# Changing a minibinder against a viral prolyl 4-hydroxylase domain protein

The target is a Eurybiavirus protein containing a prolyl 4-hydroxylase alpha subunit Fe(2+) 2OG dioxygenase domain.

Target sequence: MPHKINIEEHFLEPPYNIVETIAEYGDQQDRNTNVQADVTHWHLQQDGKFNCIIDKINENYPNHTIEELWGCTYRQGDYTTTHHHYGYDRAFVWFVDTHSSSPPLIFPDTDHPWLPPLKVIQPEKGKIYVFEGRDWHYVPPVTDGHKRVTMSGNMKIKEDSAHIWNLIQKDSFENNNNLTK

Starting minibinder, 75 residues: SRRERLRRAFRNLREFVRMMILDFLQYVRQYRRYSGSGSREAREHLKEALRDFLEHIRRMIREFREYVRRVLREQ

Computed backbone of the complex, before any changes:
């Protein structure tokens, strides 16, 4: 059965100093993850410096909790391998600093990867994209010296809402693969 | 050409399956690290995850065979 990608779009103008603020955390993952770029630690949602994105997400998804928030800085040659976010209900990407040459966020057709991708999102500064945790995605390598800077996060539906969500999923004959990480 | 299309499609399938395998192995390593124990529940969870992963691959291969048949029937 073909999987449909449902992506919600929002906008938040990045603060003037956000790129520098992210860069102060440096690379704490040493390319040991799917993101082959400079990646902060995973819990920036606990840092008041990023309340702008936290508040924006909480305003639009009041039945979700932000479980992780991190920053990524891609330089020439950096990329993200194809993956999805096991165990989370939703994920988001906020484009903080981009260039017209920046590589897109790509959602492949997971049942027919030889066909065109289901969605290709060209980065635009300020755009926020929210998708389901089960949606496979990747970022091709950066091809020039222009940086690609994002903030991303993982979200879970709050406990009391999760029961109702699970009932809806069973009624829709949906799969429940990929619920853990 | 049709042959060239099919060769490109097969390369794309192989690369995607390779990426799926790498991602699954990373998930298993992370799950074992954070679960902390070899509990029965953890082992059963990983077995279910593996089953679902393999079913996904089998489905992709089945769909690829159908795609090849369709391309070969085109005029």

All structures and outcomes here are computed predictions, not experimental measurements.

## Design 1: Y67→V

Each design is compared with its parent, the best sequence so far, which at first is the starting binder. Here Y67, on the binder's second helix, rests against target W114 and becomes valine.

Put simply, Y67→V is predicted to make the binder stick far less tightly, and we keep the parent. No reliable bound structure emerges. Valine is short and branched, and probably cannot cover the tryptophan as a tyrosine ring does.

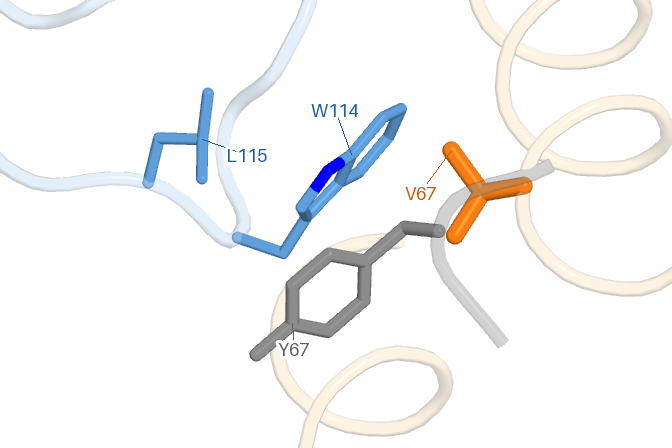
Y67→V near target W114 and L115, with the old side chain gray, the new one orange and target residues blue. The close-ups each come from a single predicted structure, whose polar contacts are dashed; the description keeps to bonds found in a majority of the models.

## Design 2: E63→Y

Binder E63, a turn earlier on that helix, hydrogen-bonds to target H112 and lies against both H112 and W114.

With E63→Y, the binder is predicted to grip better, and this becomes the parent. Tyrosine gives up the hydrogen bond but packs along target D111, H112 and W114. Removing a negative charge beside D111 may help as much as adding the ring.

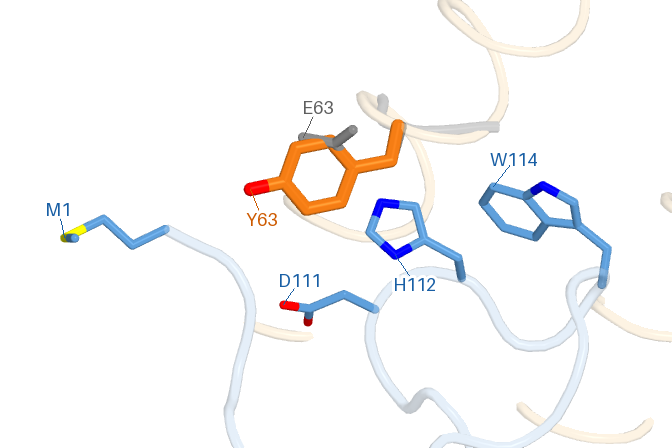
E63→Y with target D111, H112 and W114.

## Design 3: Q26→L and Y63→N

Binder Q26, on the first helix, only grazes target N32 in the parent, while Y63 lies along target D111, H112 and W114.

With Q26→L and Y63→N, the binder appears in the model to bind more tightly, so both carry forward. L26 settles against target T33. N63 keeps the packing on H112 and W114 and hydrogen-bonds to the D111 backbone, which suits a neutral amide. Either change could account for the gain.

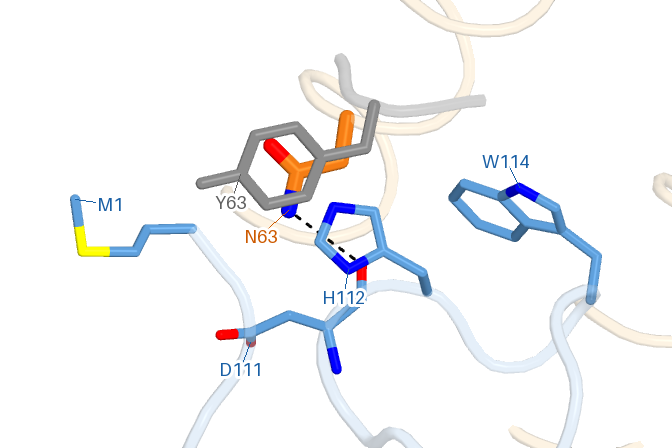
Y63→N with target D111, H112 and W114.

## Design 4: Y27→S

Binder Y27, on the first helix, leans on target Y86.

Assuming the binder acquires Y27→S, the complex is expected to be about as stable as before, and the parent stays. Serine makes no lasting contact with the target, so this aromatic pairing seems to contribute little.

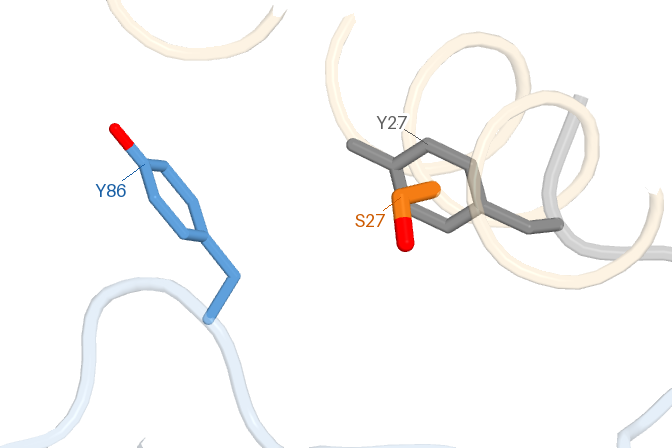
Y27→S beside target Y86.

## Design 5: Y27→I and R59→H

Binder Y27, against target Y86, now becomes isoleucine. R59, on the second helix, packs against target D111 and forms a salt bridge with it.

In the prediction, Y27→I with R59→H severely compromises binding, and both are dropped. Neither new residue holds a contact, and binder D23 comes off target W136. Since the Y27 ring was dispensable, I suspect the lost salt bridge: histidine is shorter than arginine and mostly uncharged. Isoleucine could still carry a cost of its own.

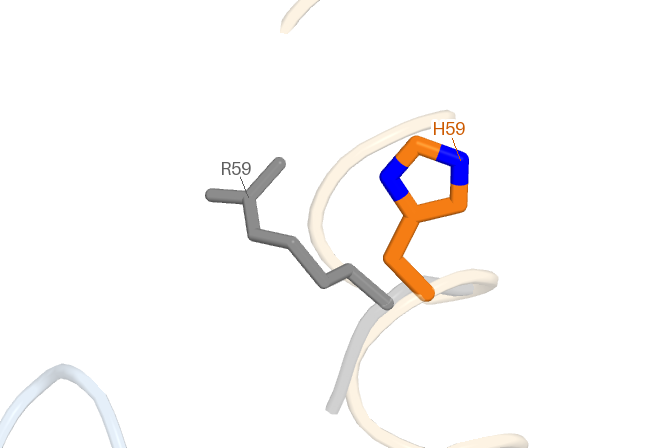
R59→H, with the old binder laid onto the new pose and no target residue close enough to draw.

## Design 6: A9→I, Y27→M and F64→Y

Binder A9 and F64 meet target W114 from the first and second helices, respectively, and Y27 touches target Y86.

For these changes together, the computed verdict is much weaker binding, so the parent stands. There is no trustworthy pose to inspect. A bulkier residue at 9 or an added hydroxyl at 64 might disturb the fit around W114, but we cannot separate their effects from that of M27.

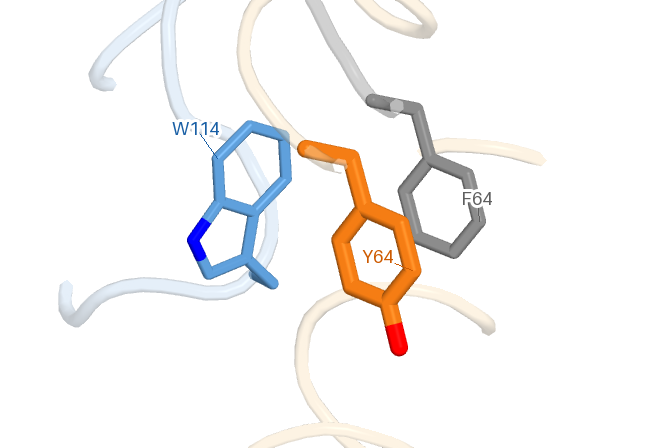
F64→Y beside target W114.

## Design 7: A9→Q, D23→E and M60→Y

Binder A9 touches target W114. D23, midway along the first helix, hydrogen-bonds to target N34 and packs against H83 and W136. Binder M60, on the second helix, lies over target T110, D111 and P113.

Put simply, this set is predicted to make the binder stick far less tightly, and it is discarded. The model finds no convincing placement. Every change enlarges an interface side chain, so crowding is plausible, though its location is unknown.

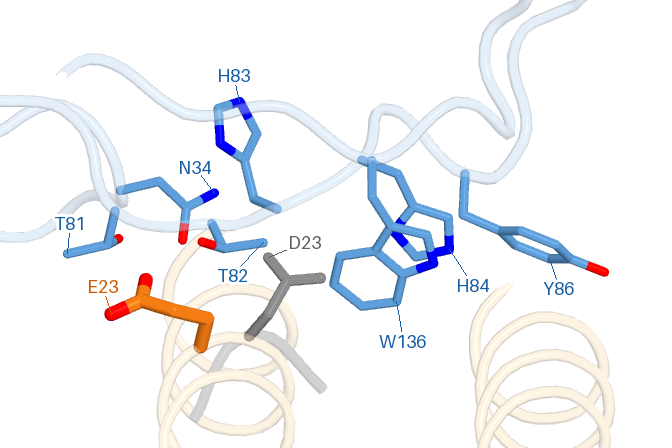
D23→E with target N34, H83, W136 and their neighbors.

## Design 8: L13→F and R59→V

Binder L13, on the first helix, contacts target W114, and R59 makes the salt bridge to target D111.

With L13→F and R59→V, the predicted grip is much worse, and neither is kept. F13 still reaches W114, but V59 loses touch with the target, the binder shifts, and its M60 leaves target T110 and D111. This again suggests that arginine anchors the helix, although the larger F13 could also displace it.

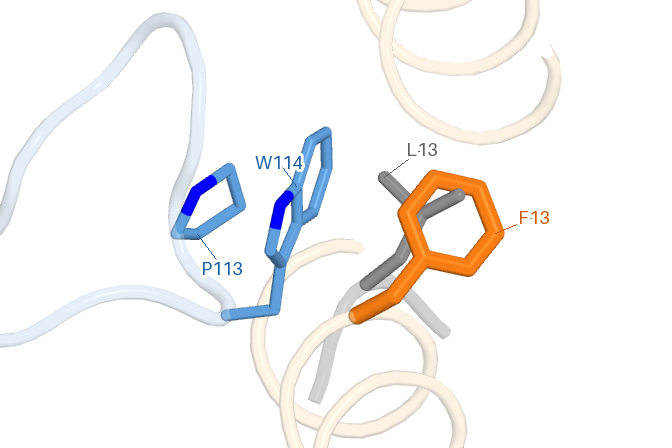
L13→F with target P113 and W114.

## Design 9: A9→D and F16→W

Binder A9 sits against target W114. Farther along the first helix, F16 nestles among target T82, P108, T110, P113 and W136.

With A9→D and F16→W, the modelled binder appears to bind far less tightly, and we stay with the parent. D9 still touches W114, putting a carboxylate against a largely nonpolar ring. W16 keeps T82, P108 and P113 and reaches Y138, but loses T110 and W136. The charge, the bulk or both may be responsible.

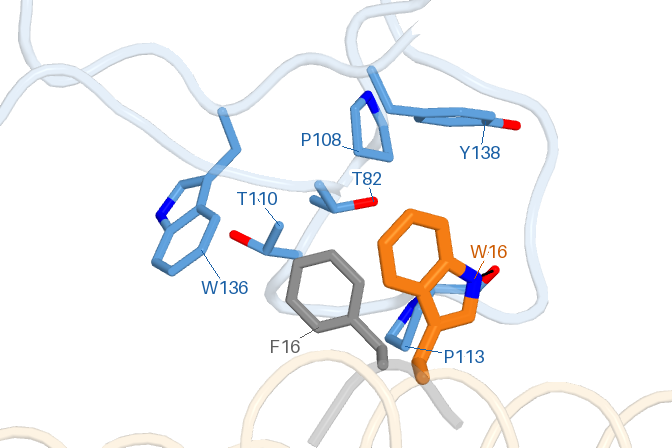
F16→W among target T82, P108, T110, P113, W136 and Y138.

## Design 10: Q30→E

Binder Q30, late in the first helix, has no persistent contact with the target in the parent.

If the binder acquires Q30→E, the complex is expected to be about as stable, and the change is not taken forward. Glutamate finds no partner either, so the new charge presumably faces solvent.

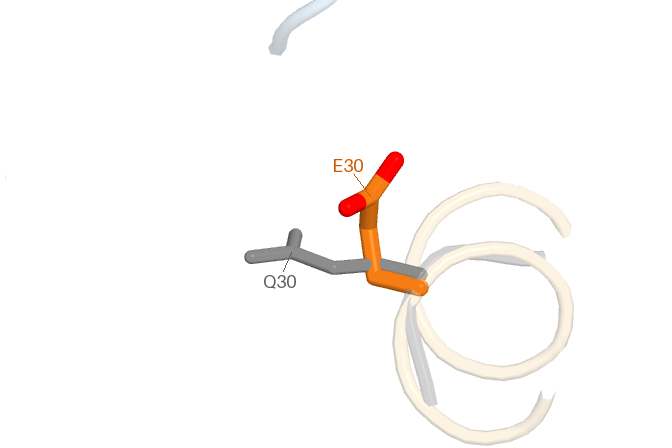
Q30→E, with no target residue close enough to draw.

## Design 11: D23→I, F24→L and F64→K

Binder D23 hydrogen-bonds to target N34 and touches H83 and W136. Its neighbor F24 rests on target Y86, and binder F64 on target W114.

The calculation has this combination badly compromising binding, and the parent remains. No dependable pose comes out. Isoleucine cannot make the aspartate's hydrogen bond, leucine removes a ring, and lysine brings charge into the packing around W114. Any of these could contribute.

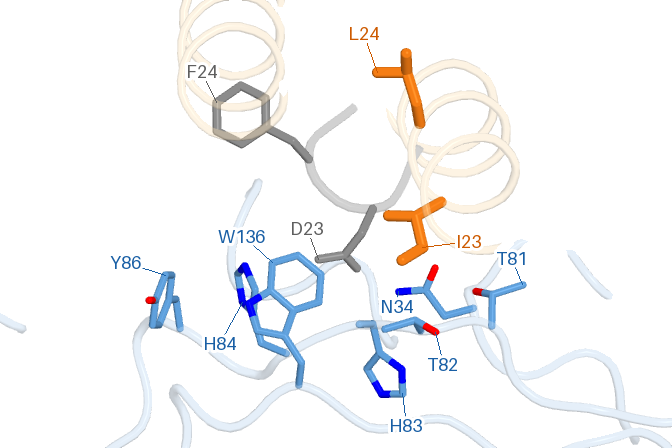
D23→I and F24→L with target N34, H83, Y86, W136 and nearby residues.

## Design 12: N63→T

Binder N63 hydrogen-bonds to the backbone of target D111 and packs against H112 and W114.

For N63→T, the prediction is weaker binding, so asparagine stays. Threonine preserves the backbone hydrogen bond and the H112 contact but falls short of W114. Reaching the tryptophan probably matters, and a β-branched residue may also sit less comfortably in the helix.

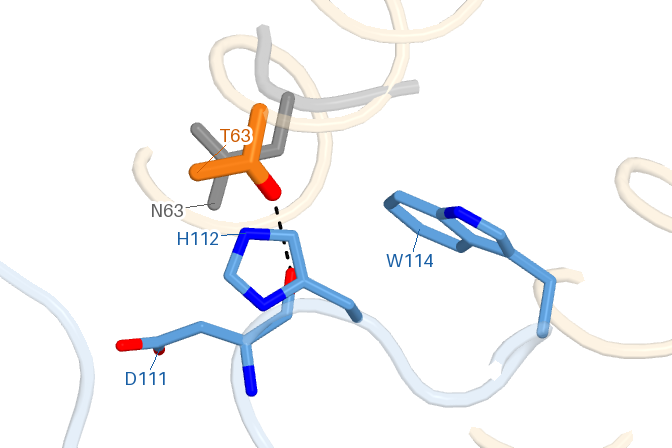
N63→T with target D111, H112 and W114.

## Design 13: A9→W

Binder A9 presents just a methyl group to target W114.

Put simply, A9→W is predicted to make the binder stick less tightly, and it is set aside. W9 does pack on W114, while binder L13 gains target P113 and binder Y67 gains target L115. However, binder D23, Y27 and N63 lose target W136, Y86 and W114, respectively. The large ring seems to be accommodated at the expense of the fit elsewhere.

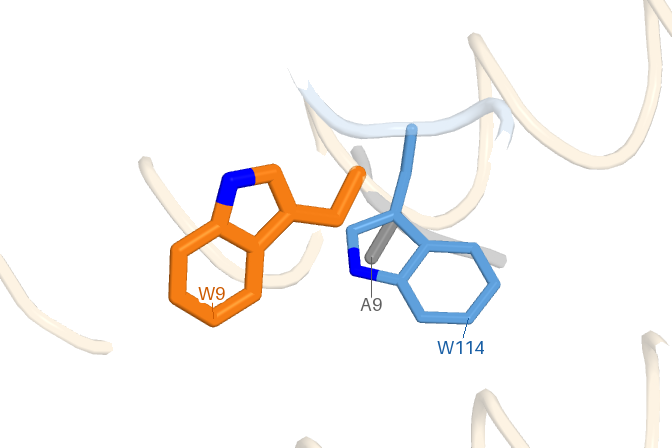
A9→W beside target W114.

## Design 14: M19→E, Y34→K and A49→M

Binder M19, on the first helix, touches target T82. Neither Y34, at that helix's end, nor A49, on the second helix, has a regular contact with the target.

With these changes, the binder is predicted to grip better, and all pass into the new parent. E19 keeps the packing on T82 and adds a hydrogen bond to it. M49 reaches target Y86, binder D23 gains a hydrogen bond to that tyrosine, and K34 stays clear of the target. The added contacts plausibly explain the gain, but no single change can claim it.

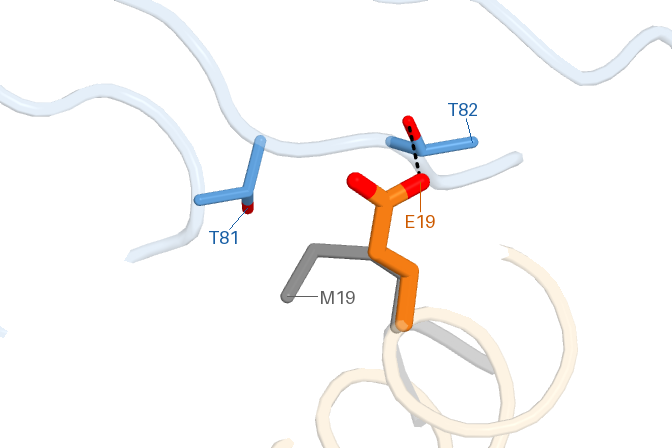
M19→E with target T81 and T82.

## Design 15: E19→Q, D23→S and Y27→S

Binder E19 hydrogen-bonds to target T82. D23 hydrogen-bonds to target N34 and Y86 while touching H83 and W136, and binder Y27 leans on Y86.

With these changes, the modelled binder appears to bind about as tightly, and we keep the parent. Q19 lets go, but S23 hydrogen-bonds to target T81 and the T82 backbone, and S27 takes over N34. Binder R29 now hydrogen-bonds to target N32, and binder Q30 touches target T33. One polar network apparently substitutes for another.

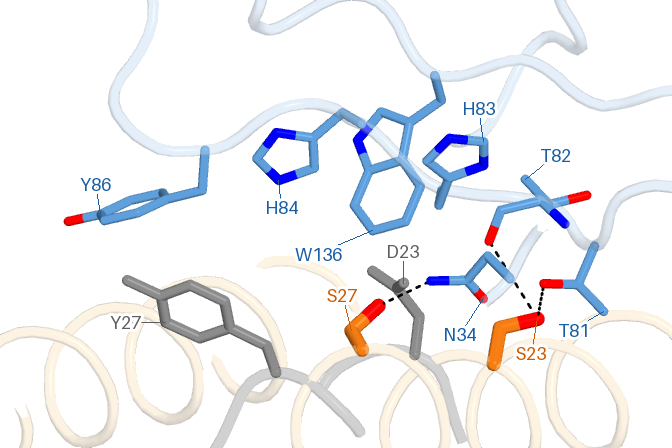
D23→S and Y27→S with target N34, T81, T82, Y86 and surrounding residues.

## Design 16: E19→Y, L26→S and Y67→L

Binder E19 hydrogen-bonds to target T82, while binder L26 and Y67 rest on target T33 and W114, respectively.

Should the binder acquire this set, the complex is expected to be less stable, so the parent stands. Y19 packs on T81 and T82 without the hydrogen bond, S26 loses T33, and L67 still touches W114. Binder F16 also loses target P108, and binder D23 its hydrogen bond to target Y86. Several small losses may be adding up.

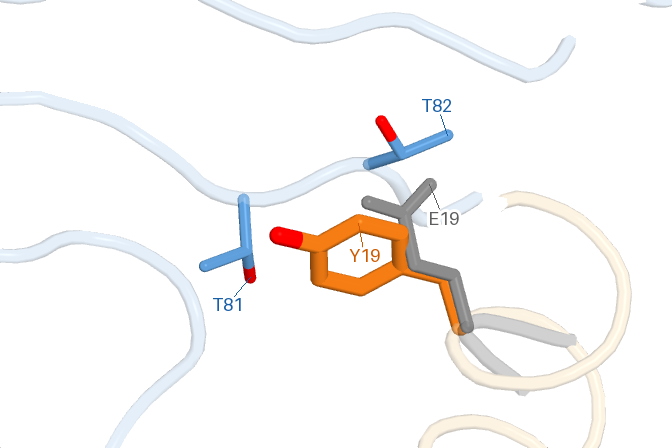
E19→Y near target T81 and T82, with the old binder laid onto the new pose.

## Design 17: F16→Q

Binder F16 lies against target T82, P108, T110 and P113 in this parent.

In the prediction, F16→Q boosts binding, and it is kept. Glutamine touches only T110 and P113. Binder N12 gains target P113, binder M20 gains T110, and binder H56 moves its hydrogen bond from the T110 backbone to the side chain. Meanwhile, binder M49 and M60 lose target Y86 and D111, respectively. The contacts alone do not explain the improvement; perhaps a slimmer side chain lets the helices settle better around this loop.

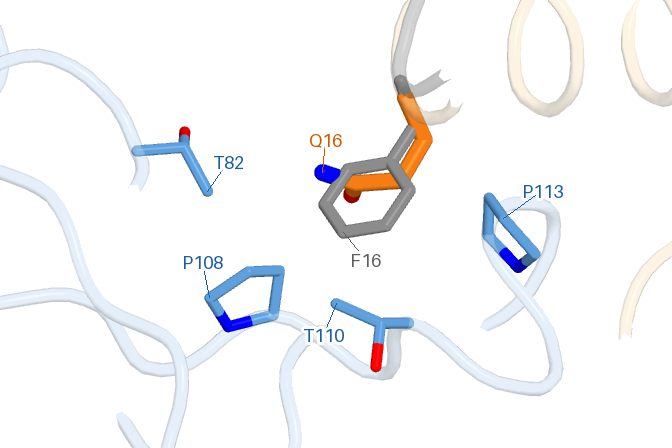
F16→Q with target T82, P108, T110 and P113.

## What the predictions favor

Design 17 is the best overall, with a confidently modelled interface and far better predicted binding than the start. It carries F16→Q, M19→E, Q26→L, Y34→K, A49→M and E63→N.

Final sequence: SRRERLRRAFRNLREQVREMILDFLLYVRQYRRKSGSGSREAREHLKEMLRDFLEHIRRMIRNFREYVRRVLREQ

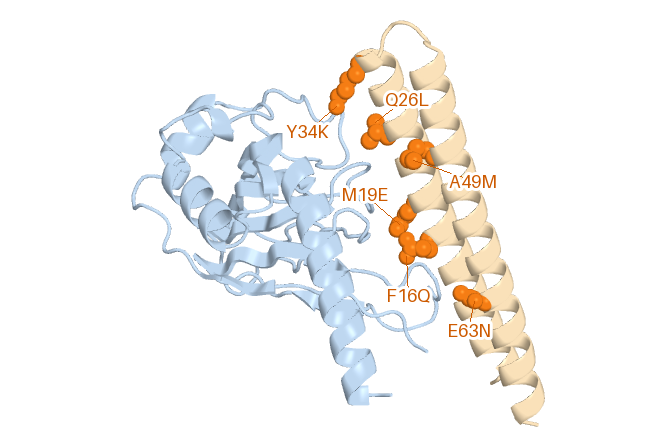
The final complex, with the target pale blue, the binder pale orange and side chains that differ from the start as orange spheres.

The predictions favor a binder that wraps the target loop from T110 to W114. Binder A9, N12, L13, F64 and Y67 surround W114, with a small residue preferred at 9 and a ring at 67. Position 63 does best in the designs with asparagine, which both bonds to the D111 backbone and reaches W114. Arginine at 59 supplies the charge partner for D111, although its replacements always came with another change. Near target T110 and P113, glutamine is favored over phenylalanine at binder position 16, with M20, H56 and M60 also meeting T110.

The target's N32–N34 and T81–Y86 stretches seem more forgiving. They take hydrogen bonds from binder E19 and D23 and packing from F24 and L26, but an alternative polar arrangement does about as well, and the ring at 27 is optional.

The models argue against tryptophan at 9, threonine at 63 and valine at 67. Less certainly, they also disfavor losing the salt bridge to D111, placing charge at 9 or 64 against W114, and adding bulk at 13, 16 or 60.